# Fitting an antibody to a bacterial glycosyltransferase

The surface this antibody covered was made of a charged helix, a polar loop running into a strand, and a neighbouring loop with acidic residues at its end. It belonged to a glycosyltransferase from the Bacillus cereus group, and the sequence used may be only one domain of the enzyme. All the structures and binding effects here were computed, and it would take experiments to confirm them.

Target: MITISLCMIVKNEEHTLDRCLQSVKGIPDEIIILDTGSIDRTKEIAKKWTNQVYNFKWIHDFSAARNEAFRHATMDYIFWLEMIF

Starting antibody Fv: VH: EVQLQESGPSLVKPSQTLSLTCSVTGDSITSGSRSWIRKFPGNKLEYMGYIQSSGSTDYHPSLKSRISITRDTSKNQYYLQLNSVTTEDTATYYCASIALDVWGAGTTVTVSS VL: DIVLTQSPATLSVTPGDSVSLSCRASQSIDDDLHWYQQKSHESPRLLIKYASTLESGIPSRFSGSGSGTDFTLSINSVETEDFGMYFCQQSIDPLYTFGGGTKLEIK

Computed backbone of the complex, before any changes:
């Protein structure tokens, strides 16, 4: 059986994050959310889905953010999403 | 309104397995992570572990060798199993939502001969 | 483990006094710090989330401040129903930890 880690990078997505997670509900075996500096309810919403919500200060380095999110992943495959507006 | 309620034995003998049930109403247990927390005599709180919406778990390092958190989605219940208990496991056990904004009433378990 | 150290262990006050409770983290936890009240024979009750955001239904005499490692819960004009235990909790790590608690008691 193939297992999937959903890794997401988010910032200020309080209006969209829940819908996004609902749309993939049942697919990932693990949900990892990297918050890059939300000032709204994004982290509160994320923490309703998973304990694995990590803070990452954006340093203008996409590879650094992606690598940090992937470091937490423990499943066979990673499904990566970016929710930065 | 989301409600959580713990159930299980109030007395367990040393070396036995403690088994508790959390019954959830007003929300699906697959909508988010669920937690077990205990409060020792002397008012110390310990986060024991969680089960994610996906069913994956993680546990406090001191408990990993003897704890299991499982669920039955058809009953909307999740469970705590703690093996090989000692008197040091005497505590009030709570189930709670992931954000710890909704807690069960708690159930006191005494481990004694 | 992220250790949360609460001080003082006990605060003895008269209703009407204003008080501050301290929570210090062993490493930076940004604003991922929450405050709970627990009265005798009750479950913990969330008061403050994310260091400073008042939970719905909590009286405005409660407030929180701080970030990083040093956090404060303030109660302006303590009422008789406020006596009990107060705990801080961090959520920056998926395996949460709690502070040791502060007992607020009547002088």
């Amino acid at each position: 059986m193939i297992t999937i880690s959903l890794c997401m990078i988010v910032k200020n997505e309080e209006h969209t994050l829940d819908r996004c997670l609902q749309s993939v509900k049942g697919i990932p075996d693990e949900i990892i959310i990297l918050d890059t500096g939300s000032i709204d309810r994004t982290k509160e919403i994320a923490k309703k889905w998973t304990n694995q919500v990590y803070n990452f200060k954006w340093i203008h380095d996409f590879s650094a953010a992606r690598n940090e999110a992937f470091r937490h992943a423990t499943m066979d495959y990673i499904f990566w999403l970016e929710m930065i507006f | 309104e989301v409600q959580l309620q713990e159930s299980g034995p109030s007395l367990v003998k040393p070396s036995q397995t403690l088994s508790l049930t959390c019954s959830v109403t007003g929300d699906s247990i697959t909508s988010g992570s669920r937690s077990w927390i205990r409060k020792f005599p002397g008012n110390k709180l310990e986060y024991m572990g969680y089960i994610q919406s996906s069913g994956s778990t993680d546990y406090h390092p001191s408990l990993k060798s003897r704890i299991s958190i499982t669920r039955d989605t058809s009953k909307n219940q999740y469970y705590l199993q703690l093996n090989s208990v000692t008197t040091e496991d005497t505590a009030t056990y709570y189930c709670a939502s992931i954000a710890l904004d909704v807690w069960g009433a708690g159930t006191t378990v005494t481990v004694s001969s | 483990d992220i250790v949360l150290t609460q001080s003082p262990a006990t605060l003895s006050v008269t209703p009407g006094d204003s008080v501050s409770l301290s929570c210090r983290a062993s490493q930076s936890i940004d604003d991922d710090l929450h405050w709970y009240q627990q009265k005798s024979h009750e479950s913990p009750r969330l008061l403050i989330k994310y260091a400073s955001t008042l939970e719905s239904g909590i009286p405005s005499r409660f407030s929180g401040s701080g970030s990083g490692t040093d956090f404060t819960l303030s109660i302006n004009s303590v009422e008789t129903e406020d006596f009990g235990m107060y705990f801080c909790q961090q959520s920056i790590d998926p395996l949460y930890t709690f502070g040791g608690g502060t007992k607020l008691e009547i002088k």

Residues were numbered sequentially along each chain. At the outset, the light chain formed salt bridges with Lys43, Glu44 and Lys47 of the target helix, the heavy chain reached across to target Asp29, and both chains met at target Asn51. Each round made substitutions in the best design so far, the template, and was judged against it.

## The heavy-chain loops

Round 1 put tryptophan in place of heavy-chain Ser33, in CDR-H1, and the design ranked far worse. The serine had hydrogen-bonded to the backbone of target Trp49. The variant could not be placed reliably on the target, so we can only infer that so large a ring found no room against that backbone.

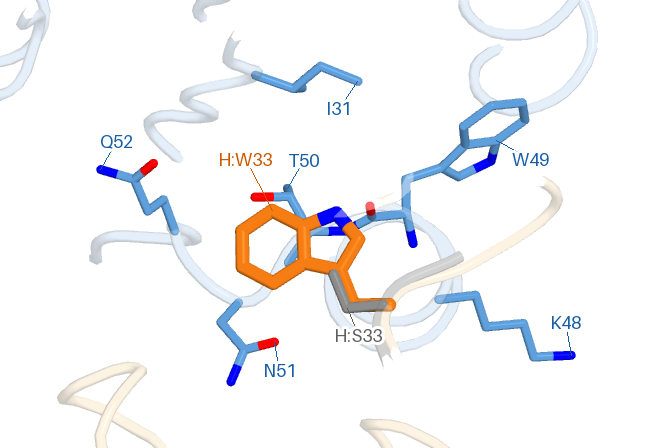
Tryptophan (orange) in place of heavy-chain Ser33 (gray), overlaid on the template's pose, with target residues including Trp49, Thr50 and Asn51 in blue. Dashes in these pictures mark polar contacts in a single prediction; the text counts only contacts that most of the models share.

In round 2, lysine in place of heavy-chain Ser54, in CDR-H2, left the ranking about the same. Serine had rested against target Asp29 and bonded to its backbone. Lysine formed a salt bridge with Asp29 and hydrogen-bonded to the backbone of target Gly26 and Ile27. Nearby, heavy-chain Ser56 gained a bond to the Asp29 backbone, while heavy-chain Gln52 lost one to target Thr50. Gains and losses may have cancelled, and the lysine was not kept.

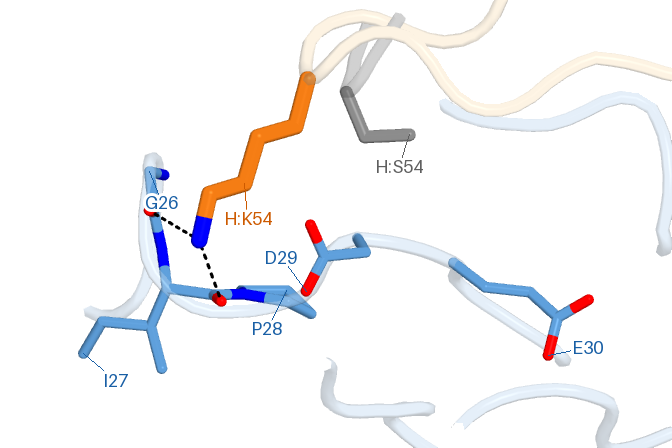
Lysine in place of heavy-chain Ser54, beside the target stretch from Gly26 to Glu30.

Leucine in place of heavy-chain Ile98, in round 3, was predicted to impair binding severely. From CDR-H3, isoleucine had nestled against target Lys47, Lys48, Thr50 and Asn51, whereas leucine gave no dependable complex. The two side chains differ only in where they branch, which suggests that shape mattered here more than hydrophobicity alone.

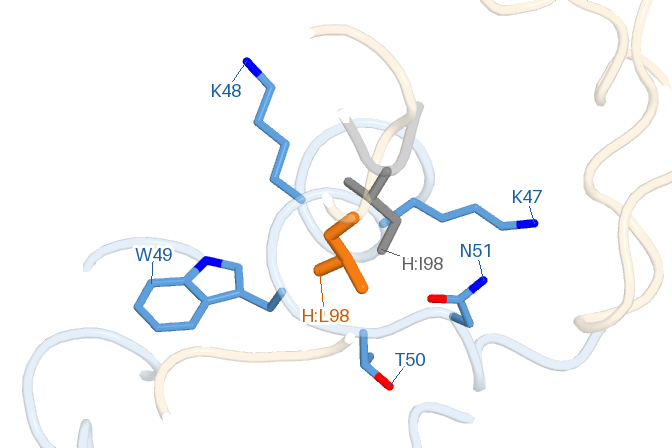
Leucine in place of heavy-chain Ile98, with target residues Lys47 through Asn51.

## The acidic loop and the strand

Round 4 combined lysine in place of heavy-chain Ser54 with histidine in place of light-chain Ile92, and came out roughly level with the template. The lysine repeated its earlier contacts. In CDR-L3, isoleucine had only grazed target Val53 and Asn55, and histidine settled against Asn55. Light-chain Tyr50 and Tyr96 gained contact with target Lys47 and Asn51, respectively, but heavy-chain Ser33 lost its bond to target Trp49. Neither substitution went forward.

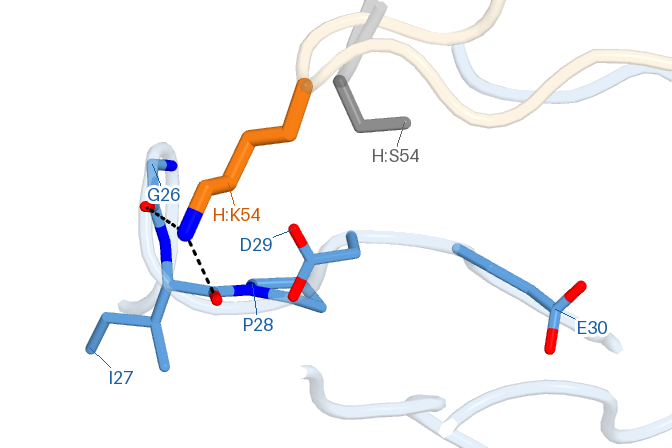
Lysine in place of heavy-chain Ser54 in the double variant, near target Gly26, Ile27 and Asp29.

With phenylalanine in place of heavy-chain Ser31 and leucine in place of light-chain Pro94, round 5 was far inferior by the score. The CDR-H1 serine had merely brushed target Lys25, Lys48 and Trp49. The CDR-L3 proline had lain against target Asn51, Gln52 and Tyr54, with its backbone hydrogen-bonded to Asn51. No trustworthy arrangement emerged for the variant. Losing proline's rigidity may have unsettled that loop, but the two substitutions could not be judged separately.

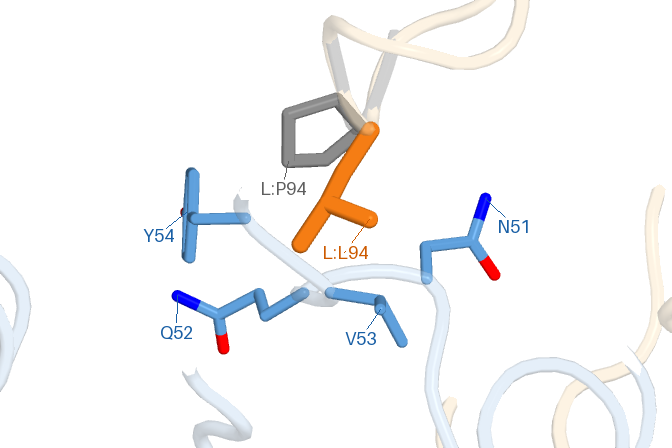
Leucine in place of light-chain Pro94, overlaid on the template's pose beside target Asn51, Gln52 and Tyr54.

Round 6 tried glycine in place of heavy-chain Ser56, with essentially no change in predicted binding. This CDR-H2 serine had hardly reached target Asp29. Glycine made a backbone-to-backbone hydrogen bond with it, and light-chain Tyr96 came against target Asn51. Perhaps the added flexibility offset those contacts, and the template stayed as it was.

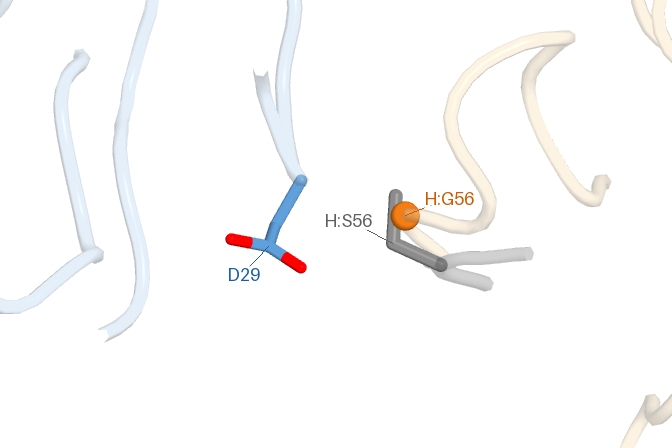
Glycine in place of heavy-chain Ser56, next to target Asp29.

## Along the charged helix

Glutamine in place of light-chain Lys49, in round 7, was expected to hurt binding badly. Although it sat in the framework, this lysine had formed a salt bridge with target Glu44. With neutral glutamine, the antibody's position became uncertain. The likely lesson was that this charge pair helped anchor the light chain.

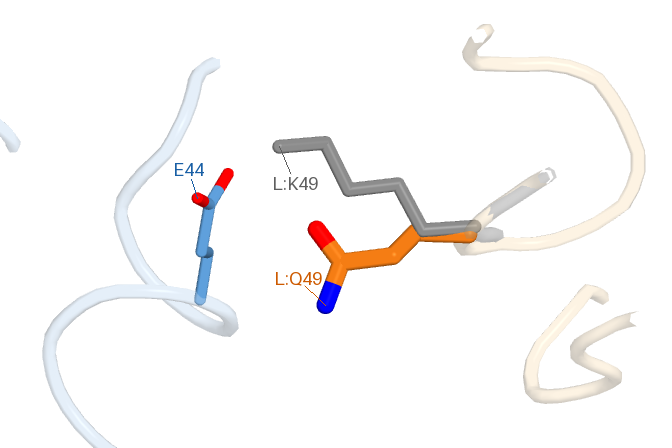
Glutamine in place of light-chain Lys49, overlaid on the template's pose near target Glu44.

Round 8 placed histidine in place of heavy-chain Ser33 and ranked far worse. Where serine had bonded to the backbone of target Trp49, histidine yielded no convincing complex. Together with the tryptophan result, this pointed to a space too tight for a ring.

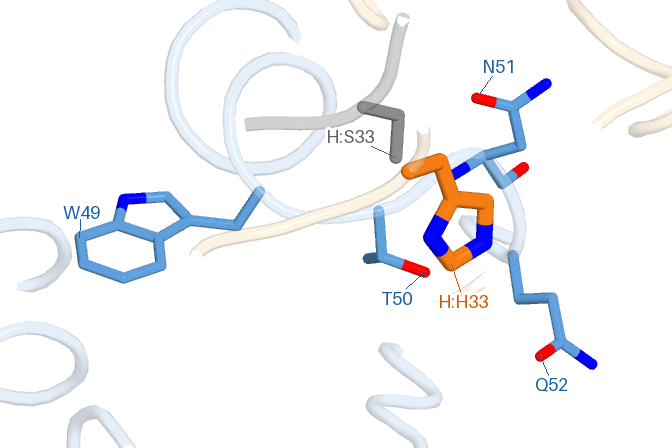
Histidine in place of heavy-chain Ser33, with target Trp49, Thr50, Asn51 and Gln52.

In round 9, glutamate in place of light-chain Asp31 was predicted to improve binding. The CDR-L1 aspartate had formed a salt bridge with target Lys43. Glutamate, with the same charge on a longer arm, made no lasting contact with the target, and light-chain Ser91 also lost a hydrogen bond to target Lys47. The contacts did not explain the gain. This variant became the template.

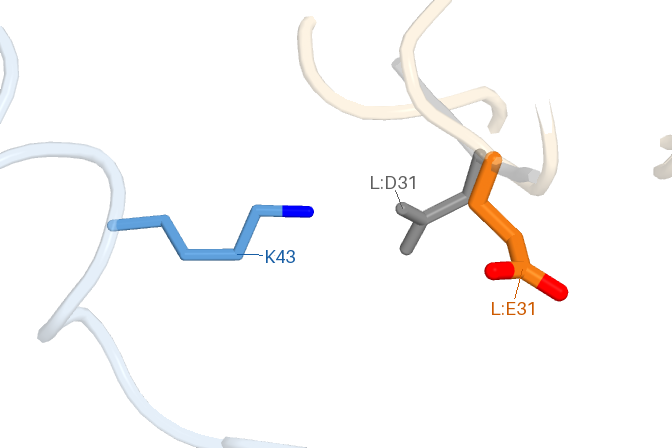
Glutamate in place of light-chain Asp31, shown with target Lys43.

## The end of the helix and its neighbouring loops

Proline in place of heavy-chain Ile98 ranked better in round 10. In the current template, isoleucine had touched target Lys47 and Lys48, and proline retained only Lys48. Heavy-chain Ser33 gave up bonds to the backbone of target Trp49 and Thr50, instead leaning on Thr50 and hydrogen-bonding to target Asn51. Since leucine had fared so poorly here, a compact residue that restrained CDR-H3 may have suited the site. The proline was carried forward alongside light-chain Glu31.

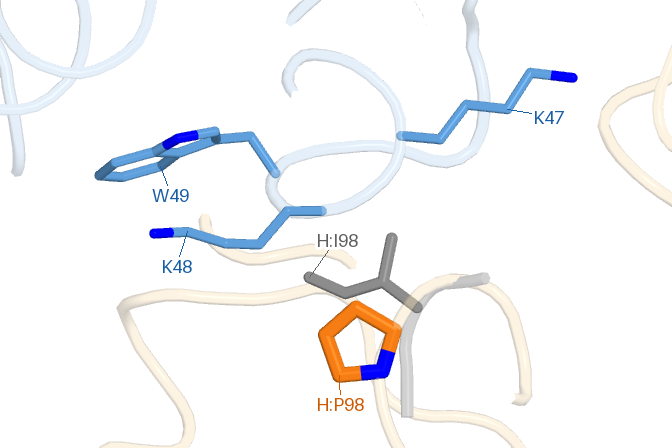
Proline in place of heavy-chain Ile98, beside target Lys47, Lys48 and Trp49.

Round 11 brought tyrosine in place of heavy-chain Ser31 and lysine in place of heavy-chain Ser54, and the pair was superior by the score. Ser31 had hydrogen-bonded to target Lys25, whereas tyrosine lay against both Lys25 and target Trp49, whose hydrocarbon stem and ring offer good surfaces for an aromatic side chain. Ser54 had bonded to the backbone of target Asp29 and Glu30 and touched Asp29 and Ile31. Lysine instead rested on target Pro28 and Asp29, without its earlier salt bridge.

The neighbours shifted too. Heavy-chain Ser53 met target Asp29, and heavy-chain Thr30 lost its bond to target Lys25. Heavy-chain Ser33 released the backbone of target Lys48, pressed against target Asn51 and moved its Asn51 hydrogen bond to that residue's backbone. Lysine had been neutral alone, which made tyrosine a tempting explanation, but that test had used an earlier template, so neither could take sole credit. Both substitutions entered the template.

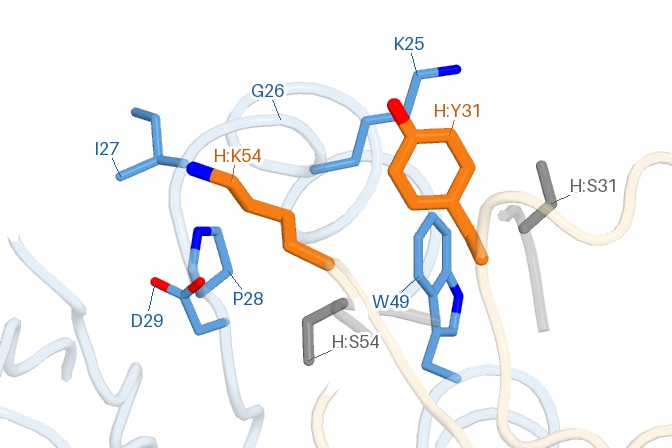
Tyrosine in place of heavy-chain Ser31 and lysine in place of heavy-chain Ser54, with the earlier binder overlaid on the new pose near target Lys25, Pro28, Asp29 and Trp49.

Serine in place of heavy-chain Ala99, in round 12, was expected neither to help nor to hurt. The CDR-H3 alanine had scarcely touched target Lys47, and serine hydrogen-bonded to its backbone. A hydroxyl must give up water to make such a bond, which may have left little net gain. Alanine stayed.

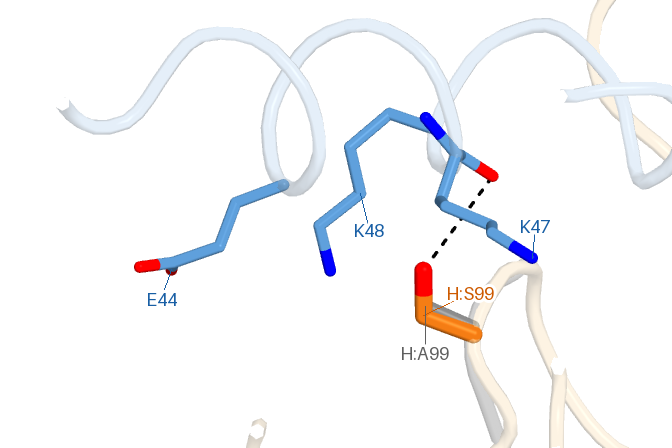
Serine in place of heavy-chain Ala99, with target Glu44, Lys47 and Lys48.

## The light-chain loops and their heavy-chain partners

Round 13 introduced glutamate in place of light-chain Thr53 and tryptophan in place of light-chain Pro94, and it ranked worse. The CDR-L2 threonine had made no persistent contact. Glutamate found a salt bridge with target Arg41 but also approached the like charge of target Glu44. Tryptophan preserved proline's contacts with target Asn51 while losing those with Gln52 and Tyr54. Among other shifts, light-chain Asp32 gained a salt bridge with target Lys47, and light-chain Tyr50 left target Lys43. Either repulsion or a poorer fit along the strand could have been responsible.

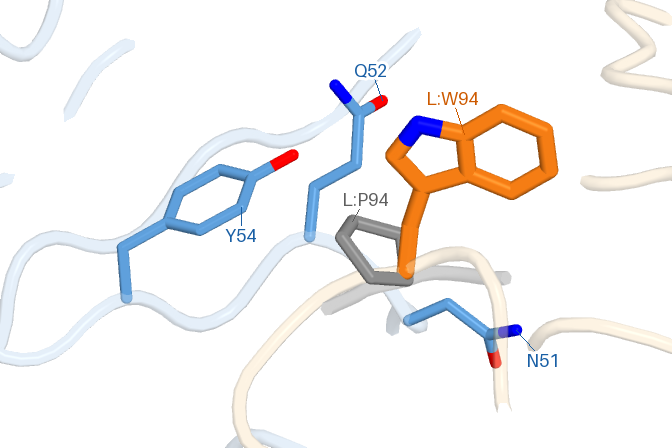
Tryptophan in place of light-chain Pro94, near target Asn51, Gln52 and Tyr54.

Glutamate in place of light-chain Asp30, together with arginine in place of light-chain Tyr96, was predicted to impair binding in round 14. In CDR-L1, glutamate kept the hydrogen bond to target Asn55 and added packing there. In CDR-L3, arginine touched and bonded to target Asn51 as tyrosine had. Elsewhere, light-chain Asp32 again paired with target Lys47, but heavy-chain Asp101 lost its salt bridge with target Lys48, and light-chain Tyr50 lost contact with target Lys43. Those losses, or a new positive charge near a lysine-rich helix, may have outweighed the gains.

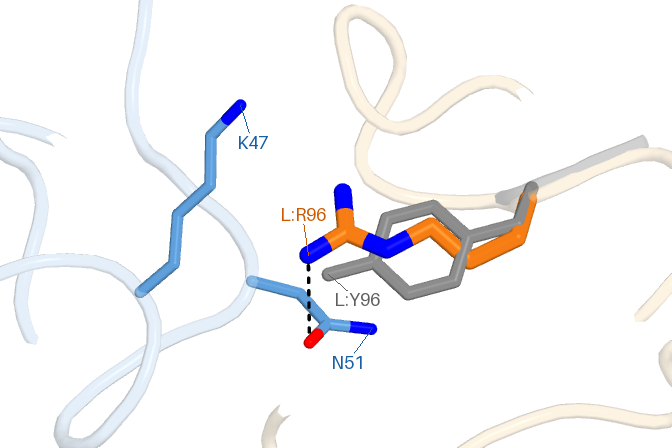
Arginine in place of light-chain Tyr96, with target Lys47 and Asn51.

Round 15 put tyrosine in place of both heavy-chain Lys54 and light-chain Asp30, and the result was far inferior by the score. The heavy-chain tyrosine left target Pro28 and Asp29 to touch Gly26 and bond to its backbone, and heavy-chain Ser53 also lost Asp29. The light-chain tyrosine lay against target Asn55 without aspartate's hydrogen bond. Added contacts with target Lys47 and Asn51 did not compensate. Bulky rings may have suited these polar sites poorly, though either substitution could have caused most of the drop.

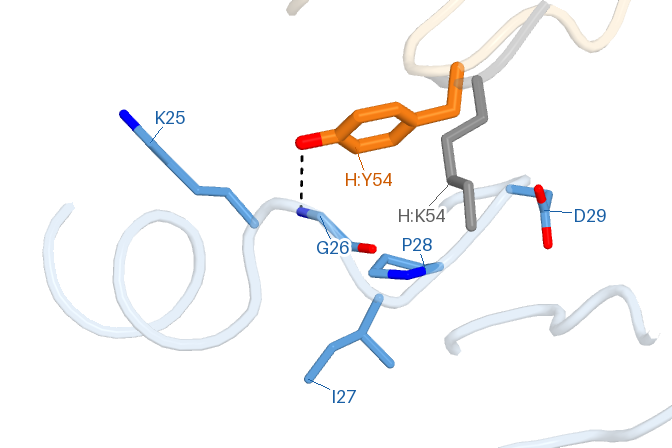
Tyrosine in place of heavy-chain Lys54, beside target residues Lys25 through Asp29.

In round 16, serine in place of heavy-chain Ala99 and phenylalanine in place of light-chain Pro94 were expected to hurt binding greatly. Alanine had skimmed target Lys47 and proline had fitted against target Asn51, Gln52 and Tyr54, but the variant could not be positioned with confidence. Because the serine alone had been neutral on this same template, the phenylalanine was the probable cause.

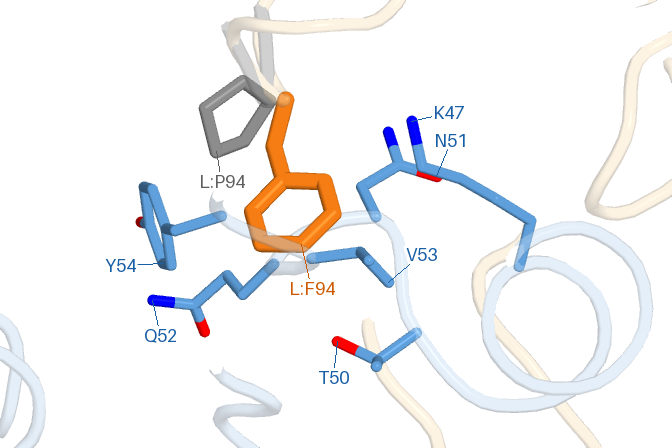
Phenylalanine in place of light-chain Pro94, overlaid on the template's pose near target Asn51, Gln52 and Tyr54.

## The whole interface

The best design was the one from round 11, which ranked far better than the start and had a confidently predicted interface. It carried heavy-chain Tyr31, Lys54 and Pro98, along with light-chain Glu31.

Final design: VH: EVQLQESGPSLVKPSQTLSLTCSVTGDSITYGSRSWIRKFPGNKLEYMGYIQSKGSTDYHPSLKSRISITRDTSKNQYYLQLNSVTTEDTATYYCASPALDVWGAGTTVTVSS VL: DIVLTQSPATLSVTPGDSVSLSCRASQSIDEDLHWYQQKSHESPRLLIKYASTLESGIPSRFSGSGSGTDFTLSINSVETEDFGMYFCQQSIDPLYTFGGGTKLEIK

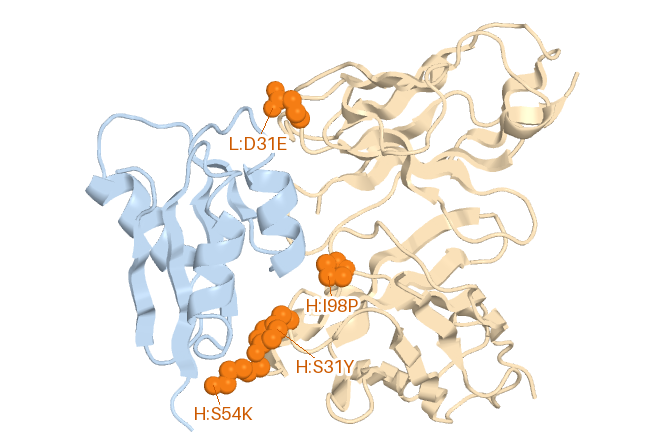
The final complex, with the target in pale blue, the binder in pale orange and the side chains that differ from the start as orange spheres.

So what did this target want? Along the helix, the predictions favored complementary charges: light-chain Asp32 for target Lys43, light-chain Lys49 for target Glu44, and heavy-chain Asp101 for target Lys48, with light-chain Tyr50 and a compact heavy-chain Pro98 supplying packing. Around target Asn51, they favored a small heavy-chain Ser33, the aromatic side chains of heavy-chain Tyr47 and Tyr50 and light-chain Tyr96, and a rigid light-chain Pro94. Polar side chains completed that region, with heavy-chain Gln52 bonding to target Thr50 and Gln52, and light-chain Asp30 and Asp32 to target Asn55. At the edges, the predictions preferred heavy-chain Tyr31 and Lys54 as a pair, and light-chain Glu31 for reasons that remained unclear.

They argued against rings at heavy-chain position 33, leucine at heavy-chain position 98 and removing the charge at light-chain position 49. Every variant that replaced light-chain Pro94 or Asp30 also ranked worse, though each carried a second substitution. Overall, the predictions favored keeping the close fit around target Asn51 and the charge pairing along the helix, and an extra hydrogen bond or salt bridge was no guarantee of a better design.